# Side-chain changes in an antibody Fv against 5-formyltetrahydrofolate cyclo-ligase

The target was a Bacillaceae 5-formyltetrahydrofolate cyclo-ligase, an enzyme of folate metabolism. Its site combined a lysine-bearing N-terminal helix with neighbouring loops and strands, mixing charged and hydrophobic surfaces. All structures and binding effects described here were computed, not measured.

Target sequence: MVDKKQLRKMIMQQLTEMPSEQYTSLSEKLASQLFLTSHWQQSKVVALTISRFPEVDTFPIINKAWSEGKQVAIPKCLPKTREMNFRIFSSYDNLEVVYSGLQEPVVDKTKSVQPSEIDLLIVPGVAYTLKGDRIGFGGGYYDRYLVDYNGFTLSLAFPQQVVNKIPLDQHDLPVQKIITITE

Starting Fv: VH: QVQLVESGPEMRKPGESLKISCKTSGYLMRLNQLAWVRQLPGKGLQWMGIIFPGLSTARYHPSVQGHVTMSTDSSLTTAYLQWSSLKASDTGIYYCARALTFGFVPLGQDSWGQGTLVTVSS VL: DIQLTQSPDSLAVSLGERATINCKSSQSLYDEDTDDNYLAWYQHKSGQPPKLLFFWALGRASGVSDRFSGSGSGTDFTLTIDNLQAEDVALYYCQHLTGDNGNFGQGTKLEIK

Backbone model:
């Protein structure tokens, strides 16, 4: 069994080699499947991340949410505690770039939202099983957040990110649904 | 296929303006970062800064802050590096490069332009 | 500000032998969140753009020969080229990928002895 560090590196290498046309096509297919779920259709507040290649493209999802009158929350990370503060933003002008190119909400232009106010949380990660097992980027931010989150959780996964087994520890928390591409 | 194609060689005098370009294809600029790296005569590679397309935001190395401007076109396919007033010490080769990350994990500059020679002399 | 010091500044190595290039960082490049070191290695041949060899000190980039290997952690990193070939003549650079800027080492010139 490959350990978590090795699995992350293997998946990241595979994803970064993806041609842009494939990346765009698969991202659009995943978004379309998401929009057909009852959890998406019934949600009023959706939380997710601002994507960068090779993450599943979340911009179409954010734009769709706004076009449907949903509120969209994105995280501001607190590195000292590994906590996240999700904040409602209404425009890409509400964002700032922090270290490593992450885009985070500007506090003065956004409103904090509590876990209980988020209907749907789209959880990022590096690798998944179809049962909902997940590993992230190593900081434990979502595993920590999920402890107190009681809404619905799902992840969007490229085919390369779905594996049969993940080397989990007791702090790795699953998601309730995996949306991926099947033939 | 990822490609970055830079504009051709330039000759200028001190005090003149210049804008060089880096045209990208084969990837989505809006989802990536782009770095500028230069090599001055007799020196090694020097990171100049990085632009985050779509946000019109750049971070500059202190040695070039206030001296150069990094920008992109509205279609997010071409990046620019420009000087309002060149110095002879700006003579060198200027590279654009895709700066790749995954989440918050940096992967370095994985794809490079061919370089633009800029010569500034009286 | 993080400074990278490479050693040696230049070296000459016989064909088929091993070349070793060191990079020392003024601060640790280790990230405990990812359990990785954010250091990259580049090859820069005359008349060509730089080529990424390794990311995270040990992660081989696509198309890089297995004669090249990266090692090290924290502040001390090494690039090793086994079975040196004429095509390996180049300048080699390390780069840190942490903080607000990505400074390069001063470079190491590799020549055939």
């Amino acid at each position: 069994m490959v350990d978590k560090k090795q699995l992350r590196k293997m998946i990241m290498q595979q994803l970064t080699e993806m041609p842009s046309e494939q990346y765009t096509s698969l991202s659009e297919k995943l978004a379309s499947q998401l929009f057909l779920t009852s959890h998406w259709q019934q949600s009023k507040v959706v939380a997710l991340t601002i994507s960068r290649f090779p993450e599943v493209d979340t911009f179409p999802i954010i734009n769709k949410a706004w076009s449907e009158g949903k509120q969209v929350a994105i995280p501001k990370c607190l590195p000292k505690t590994r906590e996240m503060n999700f904040r409602i933003f209404s425009s890409y002008d509400n964002l700032e770039v922090v270290y490593s190119g992450l885009q985070e909400p500007v506090v003065d232009k956004t409103k904090s939202v509590q876990p209980s106010e988020i209907d749907l949380l789209i959880v990022p990660g590096v690798a998944y099983t179809l049962k909902g097992d997940r590993i992230g980027f190593g900081g434990g931010y979502y595993d920590r957040y999920l402890v107190d989150y009681n809404g619905f959780t799902l992840s969007l996964a490229f085919p390369q990110q779905v594996v049969n087994k993940i080397p989990l520890d007791q702090h790795d928390l699953p998601v309730q649904k995996i949306i991926t591409i099947t033939e | 296929q990822v490609q970055l194609v830079e504009s051709g060689p330039e000759m200028r005098k001190p005090g003149e303006s210049l804008k060089i370009s880096c045209k990208t294809s084969g990837y989505l600029m809006r989802l990536n970062q782009l770095a500028w790296v230069r090599q001055l005569p007799g020196k090694g590679l020097q990171w100049m800064g990085i632009i985050f397309p779509g946000l019109s935001t750049a971070r500059y190395h202190p040695s070039v802050q206030g001296h150069v401007t990094m920008s992109t076109d509205s279609s997010l396919t071409t990046a620019y590096l420009q000087w309002s007033s060149l110095k002879a010490s700006d003579t060198g080769i200027y590279y654009c490069a895709r700066a790749l990350t995954f989440g918050f994990v940096p992967l370095g500059q994985d794809s490079w332009g061919q370089g633009t020679l800029v010569t500034v002399s009286s | 500000d993080i400074q990278l010091t490479q050693s040696p500044d230049s070296l000459a190595v016989s064909l088929g032998e091993r070349a070793t290039i060191n990079c020392k960082s003024s601060q640790s490049l280790y990230d405990e969140d990812t359990d990785d070191n954010y250091l990259a290695w580049y090859q820069h041949k005359s008349g060509q753009p730089p080529k990424l060899l390794f990311f995270w000190a040990l992660g081989r980039a696509s198309g890089v020969s297995d004669r090249f290997s990266g090692s090290g952690s924290g502040t001390d990193f090494t690039l090793t080229i086994d079975n040196l070939q004429a095509e390996d003549v180049a300048l080699y650079y390390c780069q840190h990928l942490t903080g607000d800027n990505g400074n390069f080492g001063q470079g190491t010139k590799l020549e055939i002895k």

Numbering runs sequentially along each chain. Binder residues are marked HC (heavy chain) or LC (light chain), and unmarked residues are the target's. Each trial was built on and compared with the reference, the best design up to then.

## Trial 1: HC R59V and HC R98Y

HC R59 in CDR-H2 grazed V97, V98 and Y99, while HC R98, at the base of CDR-H3, brushed F53. The variant was predicted to bind far worse. The valine packed on V97, but the tyrosine found no steady partner, the pose shifted, and HC G103 lost its backbone hydrogen bonds to R52 and E55. One of the changes may have unsettled CDR-H3.

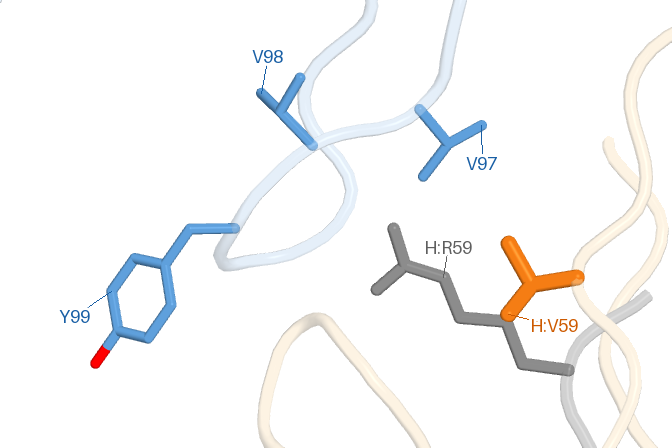
HC R59V beside V97, V98 and Y99, with the old side chain gray, the new one orange and target residues blue. The close-ups each come from a single predicted structure, whose polar contacts are dashed; the description keeps to bonds found in a majority of the models.

## Trial 2: HC R98Y and HC F104Y

The same HC R98 change was paired with one at HC F104, which packed on L102 and F137 and hydrogen-bonded to S100 through its backbone. This design scored far below the reference. No reliable pose emerged, so contacts could not explain the result.

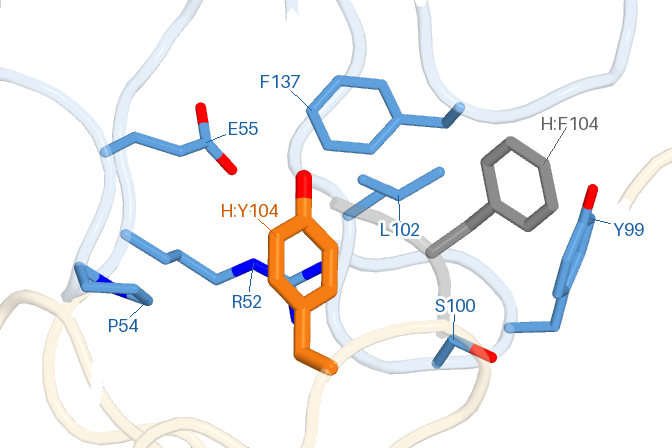
HC F104Y, laid onto the earlier pose, near S100, L102 and F137.

## Trial 3: HC F104L and LC D36Q

HC F104 lay against L102 and F137, and LC D36 in CDR-L1 formed salt bridges with K5 and K9. The pair was computed to be unfavorable. Leucine kept L102 and reached Y141 but gave up F137 and the S100 bond, while glutamine merely rested on K5. Either loss could have been responsible.

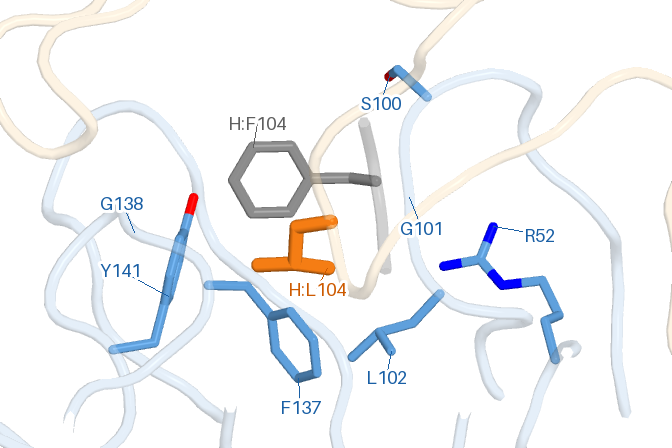
HC F104L among S100, L102, F137 and Y141.

## Trial 4: HC L55K and LC D36L

HC L55 in CDR-H2 packed on V97 and Q103, and LC D36 paired with the two lysines. Predicted binding hardly moved. The new lysine kept that packing and hydrogen-bonded to the backbone of Y92 and L95, perhaps offsetting the salt bridges that leucine could not make.

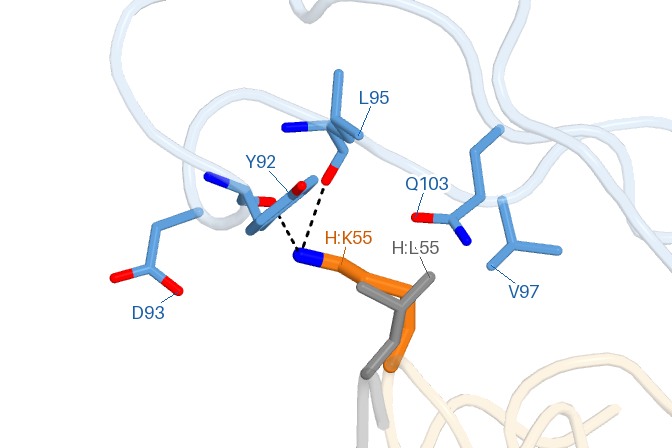
HC L55K near Y92, L95, V97 and Q103.

## Trial 5: HC R98W and LC E32Q

HC R98 only skimmed F53, whereas LC E32 held a salt bridge with R82. The result was expected to be a much weaker binder. Neither new residue made steady contact, and CDR-H3 lost its hydrogen bonds to R52 and E55. Every aromatic replacement of HC R98 had now accompanied a large drop, suggesting that the arginine supported the loop, though it was never changed alone.

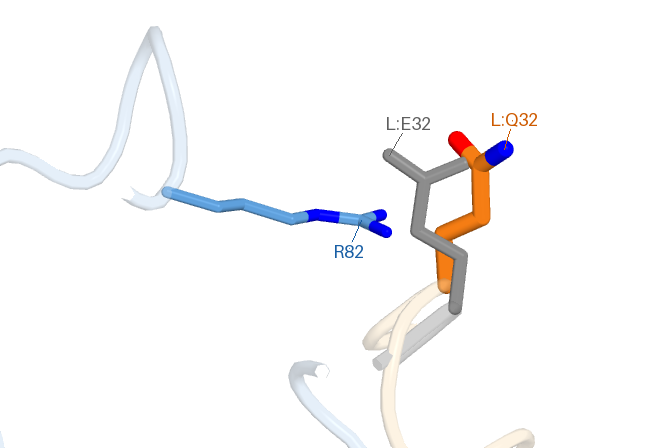
LC E32Q beside R82.

## Trial 6: HC F52R and LC D35E

HC F52 in CDR-H2 packed on V97 and G101, and LC D35 touched K5, with a backbone hydrogen bond. By the model, the variant was less likely to bind. The glutamate kept that bond. The arginine hydrogen-bonded to Q103 and the S51 backbone but sat near the target's R52, and repulsion may have outweighed those gains.

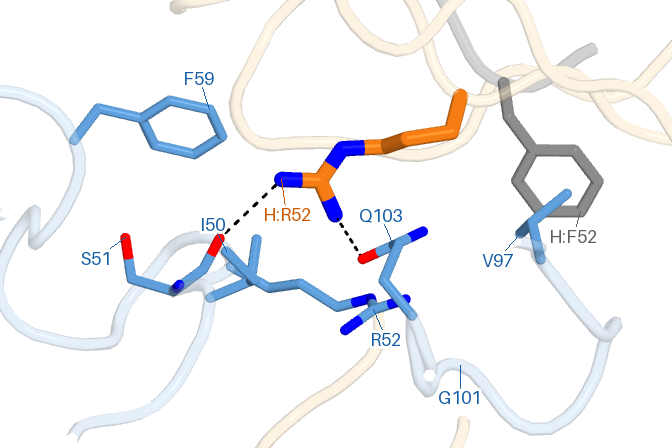
HC F52R near S51, R52, V97 and Q103.

## Trial 7: HC R30Q and HC F52Y

HC R30 in CDR-H1 formed a salt bridge with D57, and HC F52 covered V97 and G101. The design scored about level with the reference. Tyrosine preserved the ring's packing, while glutamine lost D57, so that salt bridge seemed dispensable in this combination.

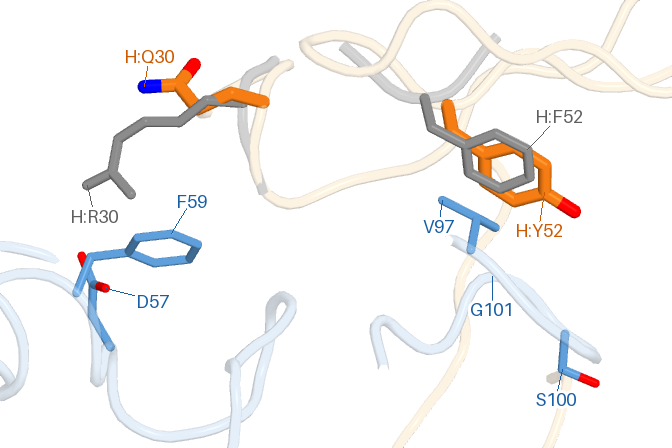
HC F52Y and HC R30Q with D57, V97 and G101.

## Trial 8: HC R30K and HC L100T

HC R30 paired with D57, and HC L100 in CDR-H3 packed on T16 and F53. These changes were computed to be strongly unfavorable. The complex had no dependable pose to inspect. Since glutamine had been tolerated at HC 30, the smaller, polar threonine was the likelier cause.

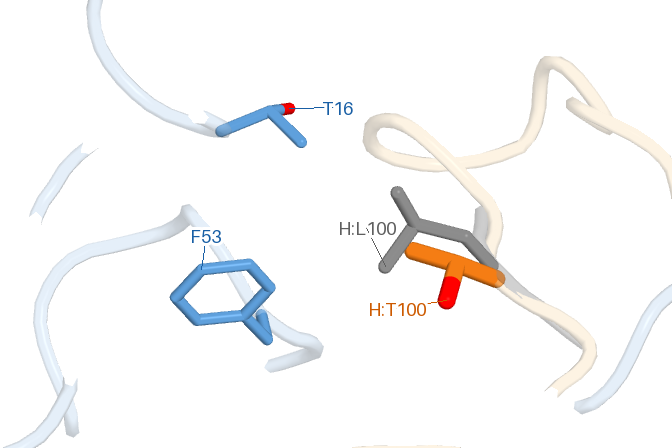
HC L100T beside T16 and F53.

## Trial 9: LC D36V

LC D36, the partner of K5 and K9, was changed alone. The variant was predicted to bind worse. Valine made no lasting contact, and neighbouring LC D35 lost its backbone bond to K5. An acid apparently suited this basic patch, consistent with compensation in trial 4.

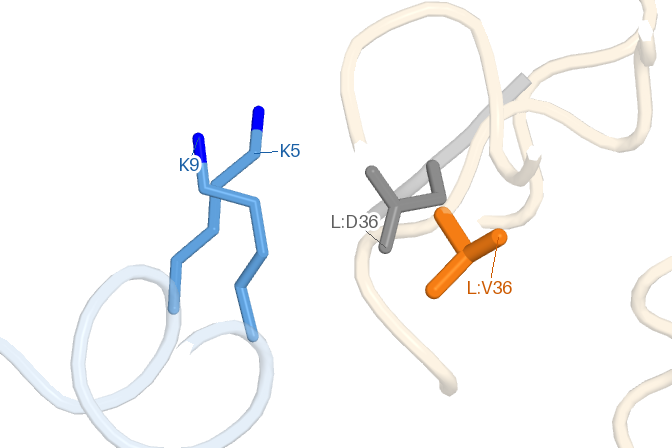
LC D36V facing K5 and K9.

## Trial 10: HC T101S and HC G103Y

HC T101 packed on and hydrogen-bonded to R52, and HC G103 bound R52 and E55 through its backbone. The pair was computed to be roughly neutral. Serine made only glancing contacts, but tyrosine retained both backbone bonds, suggesting that the main chain mattered more than the side chain at HC 103.

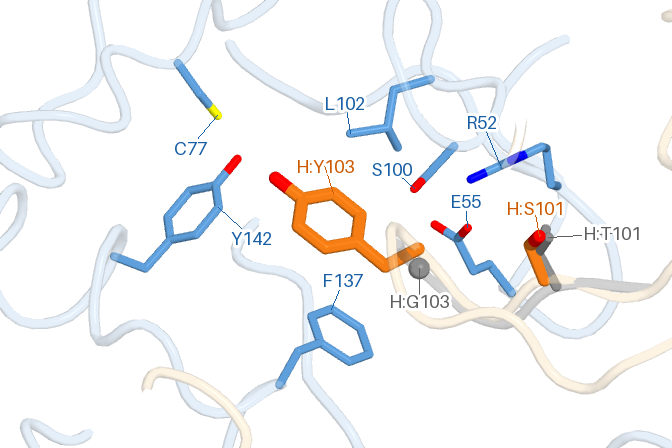
HC G103Y and HC T101S around R52, E55 and S100.

## Trial 11: HC L100V and HC F102M

HC L100 lay on T16 and F53, while HC F102 nestled among M12, L15, P54, E55 and F137. A weaker binder was expected from this pair. Methionine kept M12, P54 and F137 and reached V126, but valine only brushed its neighbours, and HC T101 lost its R52 hydrogen bond. Shortening HC L100 may have loosened the loop.

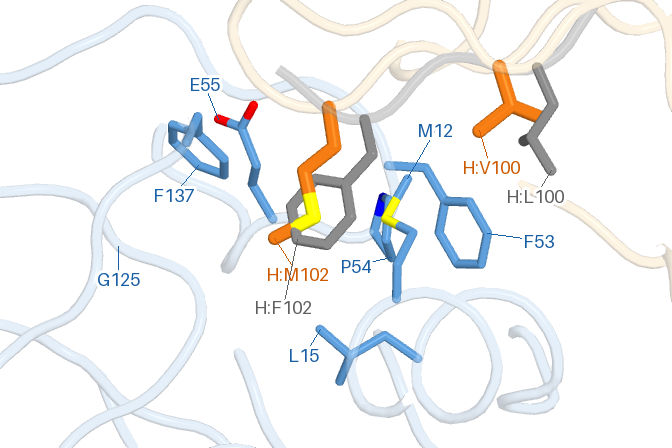
HC F102M and HC L100V among M12, L15, F53, P54 and F137.

## Trial 12: HC L100D and HC T101I

These adjacent residues had contacted T16 and F53, and R52, respectively. The variant was far less likely to bind, by the model. Its pose was too uncertain to interpret, although a carboxylate against F53 would plausibly be costly. Every replacement of HC L100 had fared poorly, always alongside another change.

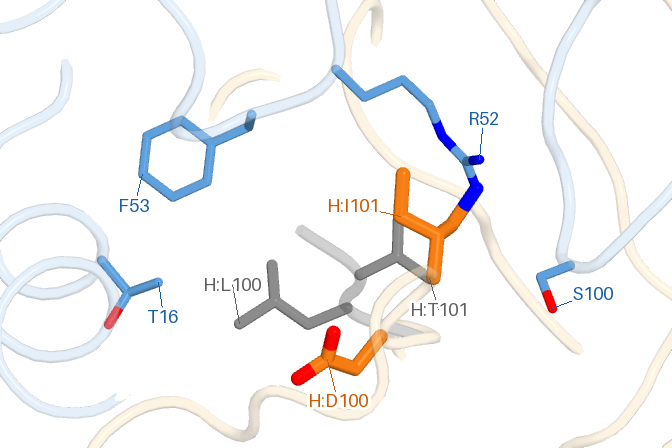
HC T101I and HC L100D near T16, R52 and F53.

## Trial 13: HC Q33F

HC Q33 in CDR-H1 made only slight contact with R52, S100 and G101. The variant was predicted to bind better and became the reference. Phenylalanine packed on R52, V97 and G101, while HC F52 and HC L55 traded V97 for F59. The ring probably filled space that glutamine had left loosely packed.

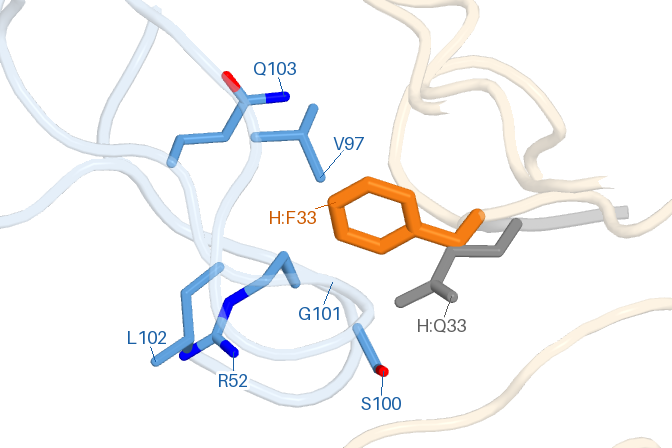
HC Q33F among R52, V97, G101, L102 and Q103.

## Trial 14: HC T101G and LC G59Y

In the new reference, HC T101 only grazed R52, F53, P54, S100 and G101, and LC G59 in CDR-L2 had no steady contact. The pair was computed to be favorable, and both changes were carried forward. Tyrosine packed on K9, glycine stayed in light contact, and HC F102 regained E55. Added packing, a freer CDR-H3 or both could have helped.

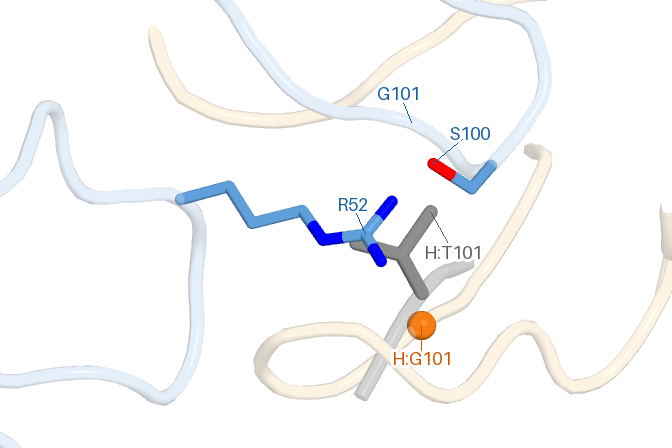
HC T101G near R52, S100 and G101.

## Trial 15: LC G99D

LC G99 in CDR-L3 lay at the fringe of Y99 and S100. Its replacement left predicted binding essentially unchanged and was not kept. Aspartate touched the same residues just as lightly, apparently finding no partner for its charge.

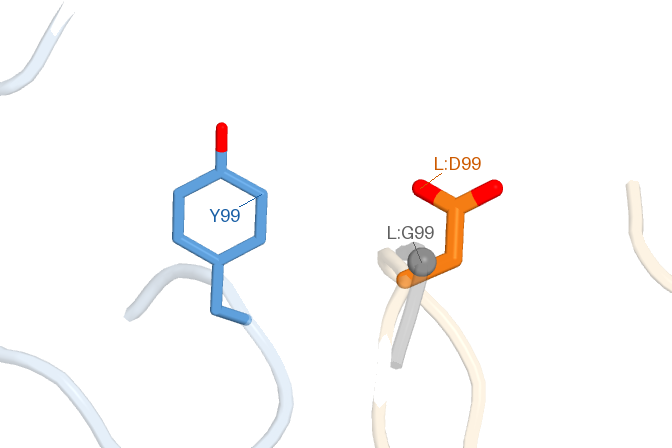
LC G99D beside Y99.

## Trial 16: HC F102M and HC Q109L

HC F102 now packed on M12, L15, P54, E55, V126 and F137, while HC Q109, later in CDR-H3, had no steady target contact. This design scored above the reference and replaced it. Methionine kept all those partners except V126, and HC L100 packed on T16, although LC D33 lost salt bridges to R82 and R144. HC L109 also stayed off the target, so contacts did not clearly explain the gain. Methionine's different showing in trial 11 may have reflected the accompanying HC L100V.

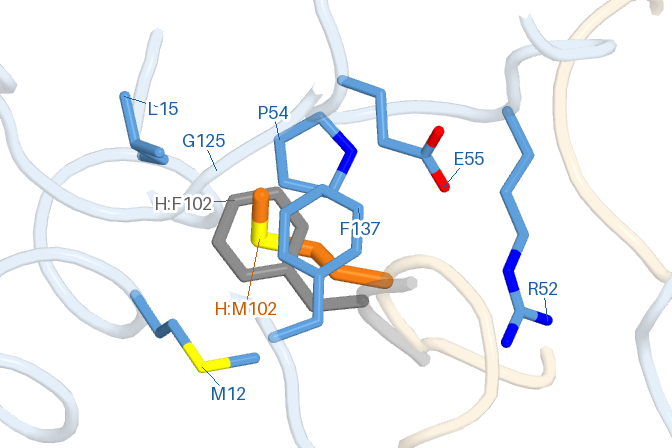
HC F102M among M12, L15, P54, E55 and F137.

## Trial 17: HC F33L

HC F33 by now spanned R52, V97, G101, L102 and Q103. With leucine there, the design was expected to be a weaker binder, and the reference stood. Only the R52 and G101 contacts remained, suggesting that the ring's breadth mattered beyond hydrophobicity alone.

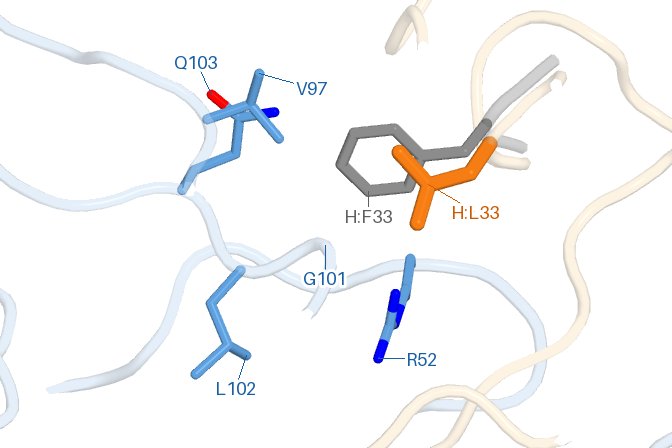
HC F33L with R52, V97, G101, L102 and Q103.

## What the predictions favor

The best design came from trial 16 and carried HC Q33F, HC T101G, HC F102M, HC Q109L and LC G59Y. It was predicted to bind far better than the start, with a confidently modelled interface.

Final Fv: VH: QVQLVESGPEMRKPGESLKISCKTSGYLMRLNFLAWVRQLPGKGLQWMGIIFPGLSTARYHPSVQGHVTMSTDSSLTTAYLQWSSLKASDTGIYYCARALGMGFVPLGLDSWGQGTLVTVSS VL: DIQLTQSPDSLAVSLGERATINCKSSQSLYDEDTDDNYLAWYQHKSGQPPKLLFFWALYRASGVSDRFSGSGSGTDFTLTIDNLQAEDVALYYCQHLTGDNGNFGQGTKLEIK

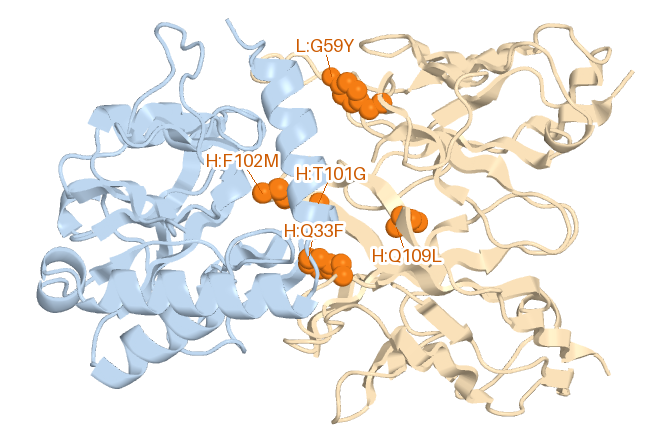
The final complex, with the target pale blue, the binder pale orange and side chains that differ from the start as orange spheres.

The predictions most clearly favored a broad aromatic ring at HC 33, between R52 and the V97–Q103 segment, and an acid at LC 36 facing K5. Both were tested by single changes.

Paired changes gave softer support for leucine at HC 100 against T16, a large hydrophobic side chain at HC 102 among M12, L15, P54 and F137, and an HC 103 backbone placed to bond with R52 and E55. Glycine at HC 101 and tyrosine at LC 59, over K9, were favored together.

The predictions argued against aromatic replacements of HC R98, shorter or polar residues at HC 100, and a positive charge at HC 52 near the target's R52, although none of these was tested alone.